# Nanobody variants against the ribonuclease P protein of Bacillus velezensis

The target is the ribonuclease P protein component from Bacillus velezensis.

Target sequence: MKKRNRLKKNEDFQKVFKRGTSMANRQFVLYTLDQPKQEELRVGLSVSKKIGNAVVRNRVKRLIRQAVQEEKELLKPKDFIIIARKPAGDLSFEETKKSLQHLFRKTSLYKKSSSK

Starting nanobody (numbered sequentially): QVQLVESGGGLVQAGGSLRLSCAASGFGSIIIAMGWYRQAPGKQRELVAAILDGELITYADFVKGRFTISRGNAKNTVYLQMNSLSVEDTAVYYCATKAAPRELEPSALYWGQGTQVTVSS

A model of the two together, with the target as the first chain:
């Protein structure tokens, strides 16, 4: 995932906290925020210290980034923050991707042009 | 439902320090993030700091390294350590929690009653 697709600014995180839509399933919390004139999605990650040590948390981050990368062209160009909850530490890649896809659907993040 | 109990406010001289505490409770609620807002007389309530579950912490620009938000050992407890206070920091400080009642339901922002911080010159 390219650097321009990562949330970097403190102000952006504040806006997502204050005004963003958020929803949780068992494994993740997803925050989203529309930004005017945004052409590409940007993603911030937060992995709970409850999940495990740095090795486990880095694995979870890697799985989330790969899942988002595979969905990137299907998703609306919004700011996302994905927070991994404790059960996310036990997921395979396919389970991680399926759980995130569930939240992307529930929050209407997929672009509408594909019905196939 | 979420209940928020704040403490630690008071009167302090400029240059001094205070530590605010907030404990959140809410059976069946999913607490997603915790933070602090403040409101000075005649002004709008503004975000001071927030900690999202995991590693994400944010501060308002006016904090400039003087305040530190942290989580406590007790579940759903957050602190705000405020150092180098000035008269401009005088305000009611509110604990805020973003929480959802159940999975797959939208979260909402919940507020404590506020604690007064007064900085004298």
């Amino acid at each position: 995932m390219k650097k321009r697709n990562r949330l970097k600014k403190n102000e952006d995180f504040q806006k997502v906290f204050k005004r963003g839509t958020s929803m949780a399933n068992r494994q993740f919390v997803l925050y989203t925020l529309d930004q005017p004139k945004q052409e590409e999605l940007r993603v911030g990650l937060s992995v709970s210290k409850k999940i495990g040590n740095a090795v486990v948390r880095n694995r979870v981050k890697r799985l989330i980034r790969q899942a988002v990368q595979e969905e990137k062209e299907l998703l609306k160009p919004k700011d996302f923050i994905i927070i991994a909850r404790k059960p996310a530490g036990d997921l395979s890649f396919e389970e991680t991707k399926k759980s995130l896809q569930h939240l992307f659907r529930k929050t209407s993040l997929y672009k509408k042009s594909s019905s196939k | 439902q979420v209940q928020l109990v704040e403490s630690g406010g008071g009167l302090v001289q400029a240059g001094g320090s205070l530590r605010l505490s907030c404990a959140a409770s809410g059976f069946g609620s999913i607490i997603i993030a915790m933070g602090w807002y403040r409101q000075a007389p005649g002004k709008q309530r503004e975000l001071v700091a927030a900690i999202l579950d995991g590693e994400l912490i944010t501060y308002a620009d006016f904090v400039k390294g003087r305040f530190t938000i942290s989580r406590g050992n007790a579940k759903n407890t957050v602190y705000l350590q405020m150092n180098s206070l000035s008269v401009e920091d005088t305000a009611v400080y509110y604990c805020a929690t973003k929480a959802a009642p159940r999975e797959l339901e939208p979260s909402a922002l919940y507020w404590g009653q506020g604690t007064q911080v007064t900085v004298s010159s």

Nothing here is measured: every structure and every effect on binding is a computed prediction.

## 1. Tryptophan in place of Lys98

Tryptophan in place of Lys98, in CDR3, is predicted to destabilize the complex. The lysine hydrogen-bonds to the backbone of target Phe17 and Gly20 and lies against Tyr31. The candidate has no reliable pose, but a bulky indole probably cannot reproduce those bonds.

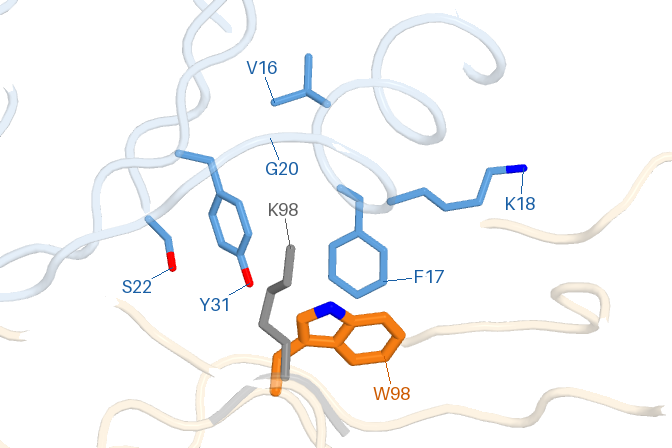
Tryptophan (orange) in place of Lys98 (gray), with target residues including Phe17, Gly20 and Tyr31 in blue. These views use one predicted model apiece and draw its polar contacts as dashes; the discussion ignores those that don't recur across predictions.

## 2. Aspartate in place of Thr58

Aspartate in place of Thr58, in CDR2: a worse predicted binder. Threonine hydrogen-bonds to target Asn10 and rests on Gln14. The new contacts are uncertain, though a charge may be poorly tolerated against this helix.

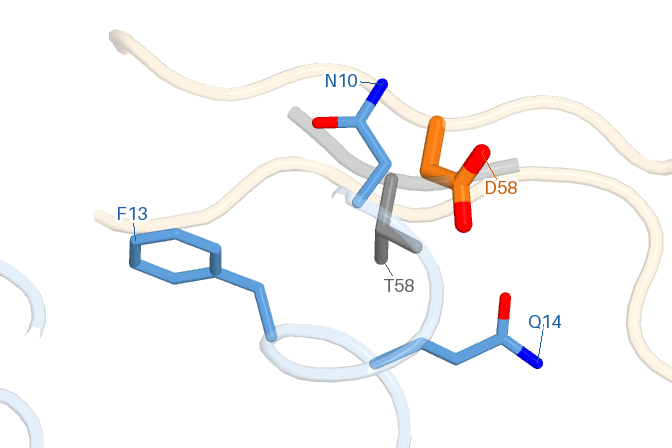
Aspartate in place of Thr58, with target Asn10, Phe13 and Gln14.

## 3. Glutamate in place of Asp53

Modeling suggests that the binder retains its affinity with glutamate in place of Asp53. This CDR2 aspartate only grazes target Ser48 and Ile83. The longer glutamate meets both and hydrogen-bonds to target Ser48 and, through backbone, Ser46. The added contacts bring no evident benefit, and Asp53 stays.

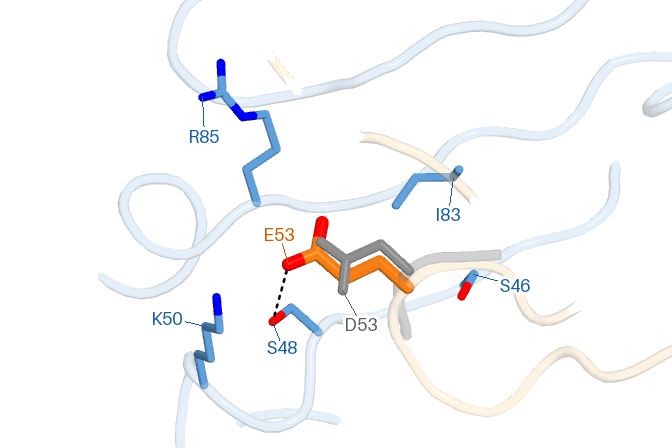
Glutamate in place of Asp53, with target Ser46, Ser48 and Ile83.

## 4. Glutamine in place of Ala50, serine in place of Ile57

Relative to the running best, glutamine in place of Ala50 with serine in place of Ile57 makes a poorer predicted binder. Both sit in CDR2. Alanine fits against target Phe17, whereas glutamine hardly meets it. Binder Ala33, Tyr37 and Leu47 also lose that ring, although Leu52 gains it. Serine drops a faint contact with target Asn10. Glutamine may disturb the pocket around the ring, but neither mutation is tested alone.

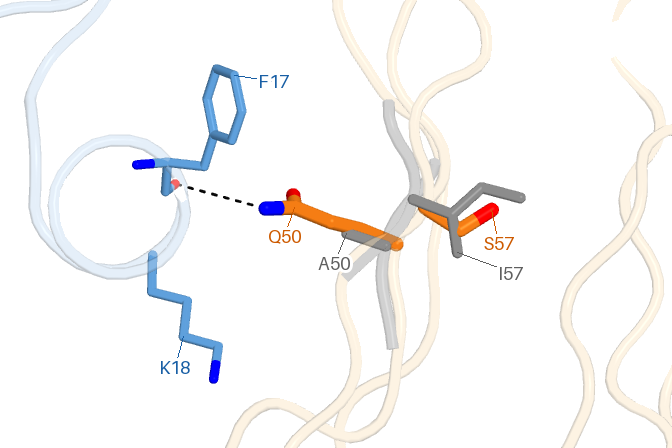
Glutamine in place of Ala50 and serine in place of Ile57, with target Phe17 and Lys18 and the old binder overlaid on the new pose.

## 5. Valine in place of Ala50

With valine in place of Ala50, predicted binding is essentially unaffected. Valine keeps the contact with target Phe17, and binder Leu109 joins it. Meanwhile binder Leu47 loses target Phe17 and Lys18, and binder Leu56 loses target Ile81. The pocket seems to accommodate a slightly larger nonpolar group without profiting, so alanine stays.

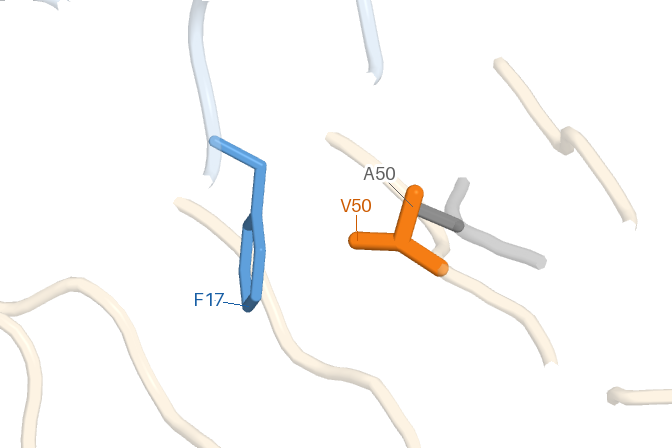
Valine in place of Ala50, with target Phe17.

## 6. Glutamine in place of Ile30, histidine in place of Leu56

Think of glutamine in place of Ile30 with histidine in place of Leu56 as a large downgrade to predicted binding. Ile30, in CDR1, only brushes target Ala24 and Arg85, while Leu56, in CDR2, sits against target Phe13, Ser46 and Ile81. A polar ring on that mostly hydrophobic patch is a plausible cause, but the mutations come together and yield no dependable pose.

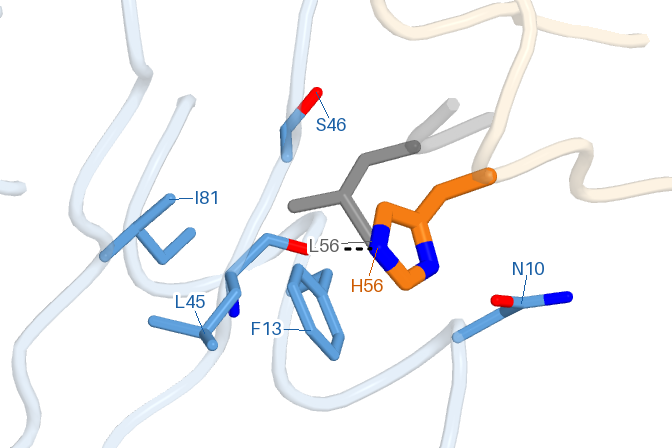
Histidine in place of Leu56, with target Phe13, Ser46 and Ile81.

## 7. Glycine in place of Leu104

Glycine in place of Leu104, in CDR3, leaves the modeled complex about as stable. Side-chain contacts with target Asn25 and His102 vanish, and binder Leu52 loses target Ile81. The backbone hydrogen bond to target Ala24 survives, suggesting that the main chain matters most here. Leucine is retained.

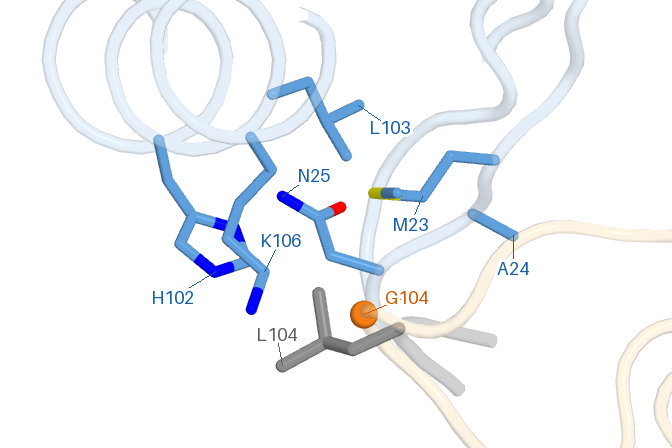
Glycine in place of Leu104, with target Ala24, Asn25 and His102.

## 8. Phenylalanine in place of Pro106

Phenylalanine in place of Pro106, in CDR3: a better predicted binder. Proline touches only target Met23, while the aromatic ring also covers Thr21 and Thr107, probably burying more surface. Binder Ile32 gains a backbone hydrogen bond to target Tyr31, and binder Leu52 trades target Ile81 for Phe17. This candidate becomes the running best.

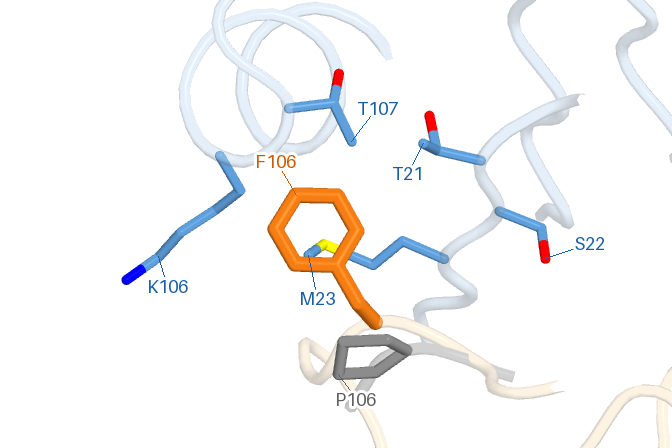
Phenylalanine in place of Pro106, with target Thr21, Met23 and Thr107.

## 9. Valine in place of Ile30, phenylalanine in place of Tyr59

Modeling suggests that affinity holds with valine in place of Ile30 and phenylalanine in place of Tyr59. Position 30 remains marginal, near target Arg85. Position 59, in CDR2, keeps its backbone hydrogen bond to target Gln14 but loses the one to Asn10. Neither trimmed group appears important, and the pair is not kept.

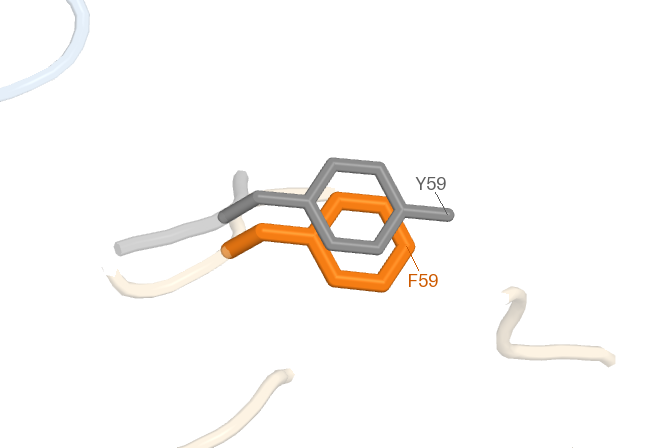
Phenylalanine in place of Tyr59, with no target residue near enough to show.

## 10. Glutamate in place of Ser107

Relative to the running best, glutamate in place of Ser107 makes a far poorer predicted binder. This CDR3 serine grips target Ser22 through backbone and side-chain hydrogen bonds. Glutamate touches target Thr21 and still bonds to Ser22, but the backbone pairing goes, and binder Phe106 loses target Thr21 and Thr107. The larger side chain probably pushes the loop off the target strand.

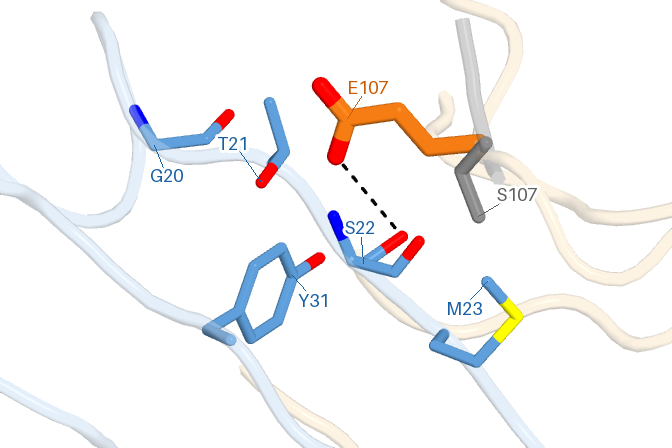
Glutamate in place of Ser107, with target Thr21, Ser22 and Met23.

## 11. Aspartate in place of Ser107

With aspartate in place of Ser107, predicted binding is far worse. No trustworthy pose shows what becomes of the bonds to target Ser22. Since the shorter acid also fails, the site seems to need a small, neutral side chain.

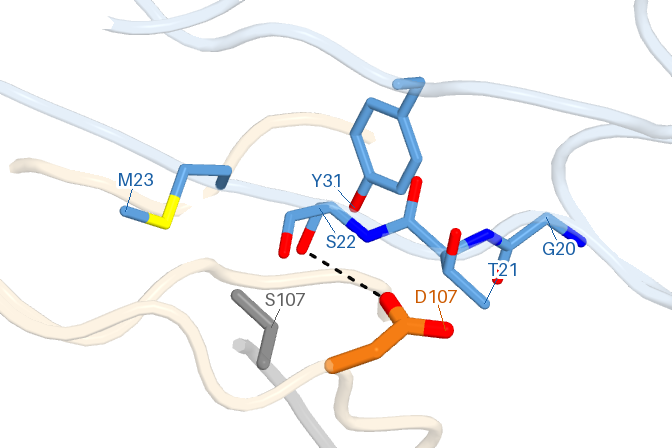
Aspartate in place of Ser107, with target Thr21, Ser22 and Tyr31.

## 12. Asparagine in place of Glu55

Think of asparagine in place of Glu55, in CDR2, as neutral for predicted binding. Glutamate skims target Ser46, Ser48 and Lys49, so there is apparently little to lose. Asparagine makes no lasting contact, though binder Leu56 picks up target Ser46. The running best stands.

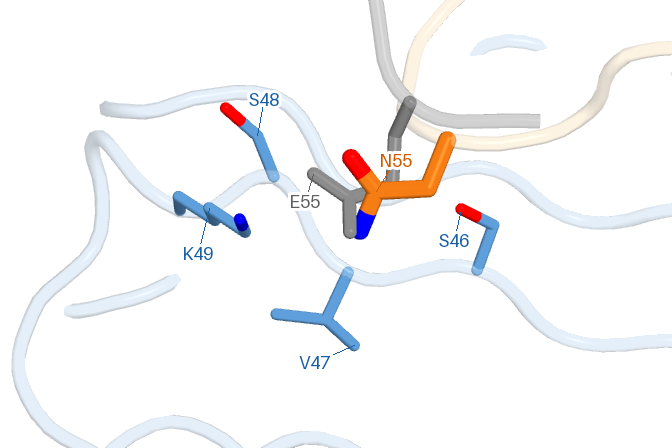
Asparagine in place of Glu55, with target Ser46, Ser48 and Lys49.

## 13. Serine in place of Glu103

Serine in place of Glu103, in CDR3, is predicted to destabilize the complex. Glutamate lies along target Asn25 and Arg26 and forms a salt bridge with Arg85. Serine offers only a hydrogen bond to the backbone of target Ala24, and is probably too short to cover this loop.

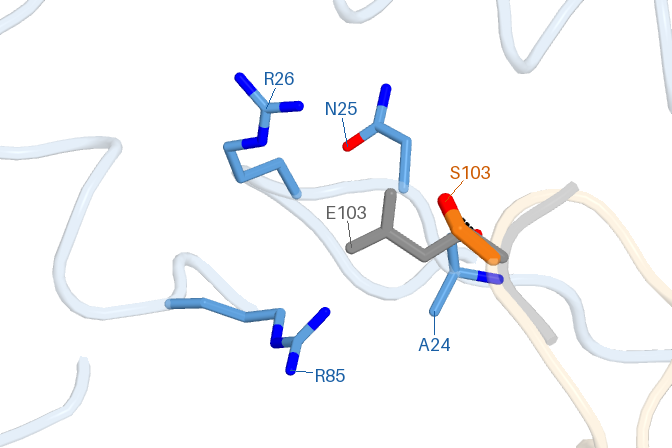
Serine in place of Glu103, with target Ala24, Asn25, Arg26 and Arg85.

## 14. Proline in place of Leu52, tyrosine in place of Phe106

Proline in place of Leu52 with tyrosine in place of Phe106: a far worse predicted binder. Leu52, in CDR2, contacts target Phe17, Tyr31 and Ile83, and binder Phe106 covers the patch around target Met23. Proline could distort CDR2, or the added hydroxyl could fit badly. The pose is unresolved, and the two effects cannot be separated.

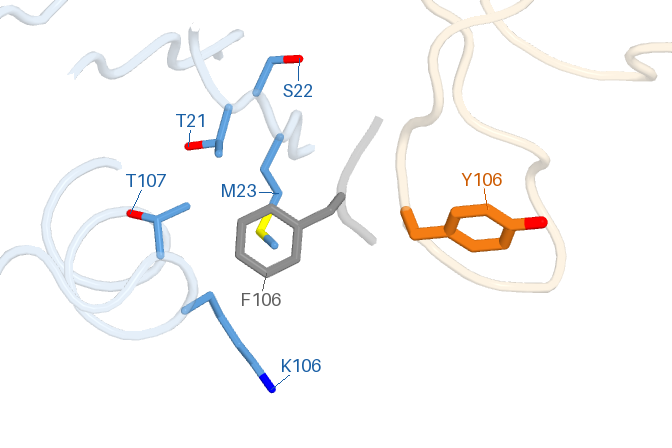
Tyrosine in place of Phe106, overlaid on the earlier design's pose, with target Thr21, Met23 and Thr107.

## 15. Leucine in place of both Thr58 and Glu103

Modeling suggests that the binder gains a great deal of affinity with leucine in place of both Thr58 and Glu103. Leu58 gives up hydrogen bonds to target Asn10, keeps Gln14 and reaches Phe13 and Phe17. Binder Leu103 gives up the salt bridge to target Arg85, keeps Asn25 and Arg26 and adds Ala24. Elsewhere, binder Ile32 loses target Tyr31, and binder Leu56 trades target Ile81 for Ser46.

Nonpolar packing appears to outweigh the lost polar bonds, though neither leucine can be credited alone. Both enter the running best.

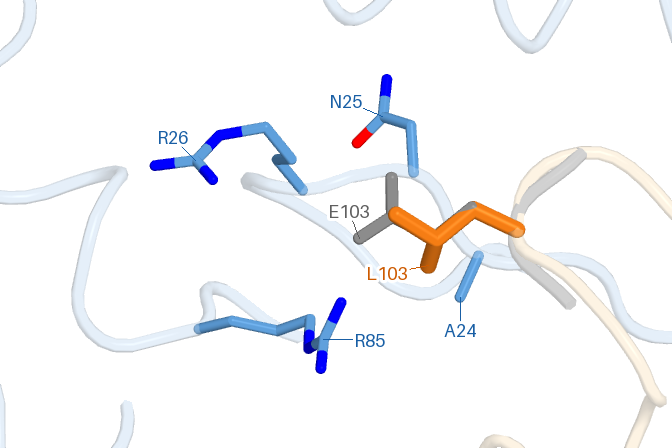
Leucine in place of Glu103, with target Ala24, Asn25, Arg26 and Arg85.

## 16. Glutamate in place of Leu52

Relative to the running best, glutamate in place of Leu52 makes a poorer predicted binder. It meets the same target residues, Phe17, Tyr31 and Ile83, and adds a hydrogen bond to Tyr31. That bond probably cannot repay the cost of burying a charge among hydrophobic groups.

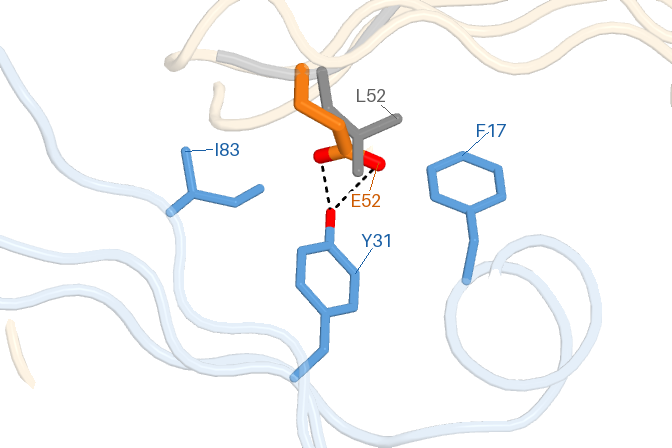
Glutamate in place of Leu52, with target Phe17, Tyr31 and Ile83.

## 17. Glycine in place of Ala50, tryptophan in place of Leu103

With glycine in place of Ala50 and tryptophan in place of binder Leu103, predicted binding is far worse. Glycine nearly loses target Phe17, while tryptophan keeps leucine's partners and adds target Arg85. Binder Ile32 gains target Ser22 and Tyr31, but binder Leu47 and Leu104 lose target Lys18 and Lys106, respectively. Either a gap beside the phenylalanine or excess bulk in CDR3 could be responsible.

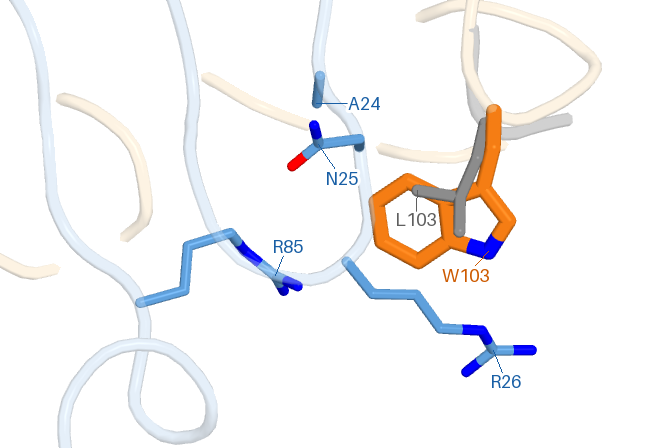
Tryptophan in place of binder Leu103, with target Ala24, Asn25, Arg26 and Arg85.

## 18. Valine in place of Glu55

Think of valine in place of Glu55 as an upgrade to predicted binding. Where glutamate makes only glancing contact, valine settles against target Ser46, Val47, Ser48 and Ile83. Its compact, branched shape probably suits this strand surface. Binder Ile32 gains target Ser22 and Tyr31, while binder Leu52 loses target Ile83 and binder Ser107 packs less against target Ser22. Valine is carried forward.

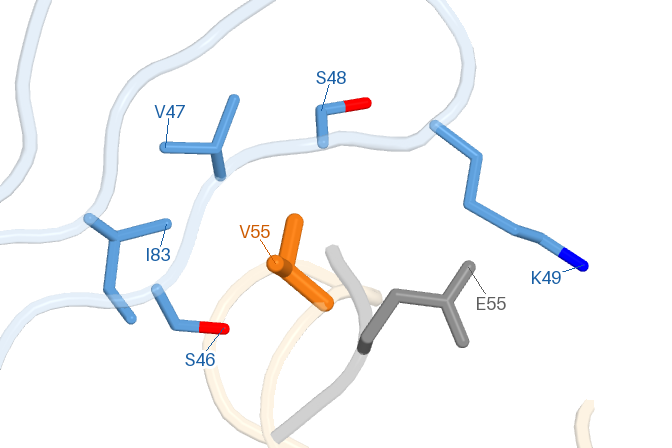
Valine in place of Glu55, with target Ser46, Val47, Ser48 and Ile83.

## 19. Glutamine in place of Tyr59

Glutamine in place of Tyr59 leaves the predicted stability of the complex about the same. Both residues make backbone hydrogen bonds to target Asn10 and Gln14, which likely explains the indifference to the side chain. Tyrosine stays.

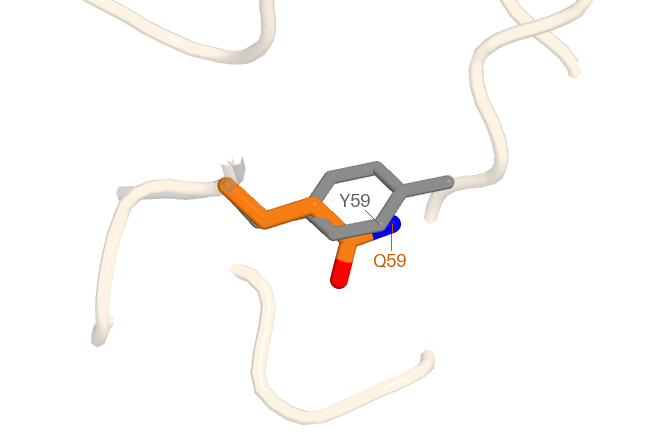
Glutamine in place of Tyr59, with no target residue near enough to show.

## The best design and what the target favors

Candidate 18 is the overall best and is predicted to bind far better than the start. It carries valine in place of Glu55, leucine in place of both Thr58 and Glu103, and phenylalanine in place of Pro106.

Final sequence: QVQLVESGGGLVQAGGSLRLSCAASGFGSIIIAMGWYRQAPGKQRELVAAILDGVLILYADFVKGRFTISRGNAKNTVYLQMNSLSVEDTAVYYCATKAAPRLLEFSALYWGQGTQVTVSS

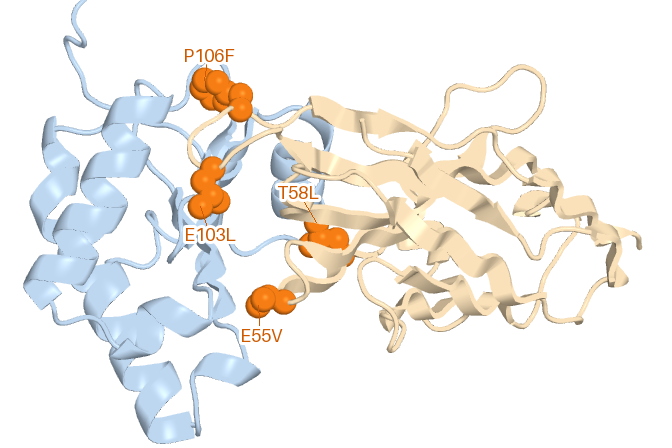
The final complex, with the target pale blue, the binder pale orange and the side chains that differ from the start as orange spheres.

The predictions favor a nonpolar CDR2. Binder Ala50, Leu52 and Leu58 join Ala33 and Leu47 around target Phe17, with alanine or valine fitting at position 50. Binder Val55 and Leu56 extend this surface onto target Ser46 and Ile83.

In CDR3, they favor Lys98 for its bond to the target backbone, a medium-length side chain such as leucine at 103, phenylalanine at 106 over target Met23, and serine at 107 to pair with target Ser22. Binder positions 59 and 104 bond through backbone and tolerate the replacements tried.

The predictions argue against acidic residues at binder positions 52, 58 and 107, tryptophan at 98 and serine at 103. Glycine or glutamine at 50, proline at 52, histidine at 56, tryptophan at 103 and tyrosine at 106 are suspect, though each is seen only alongside another mutation.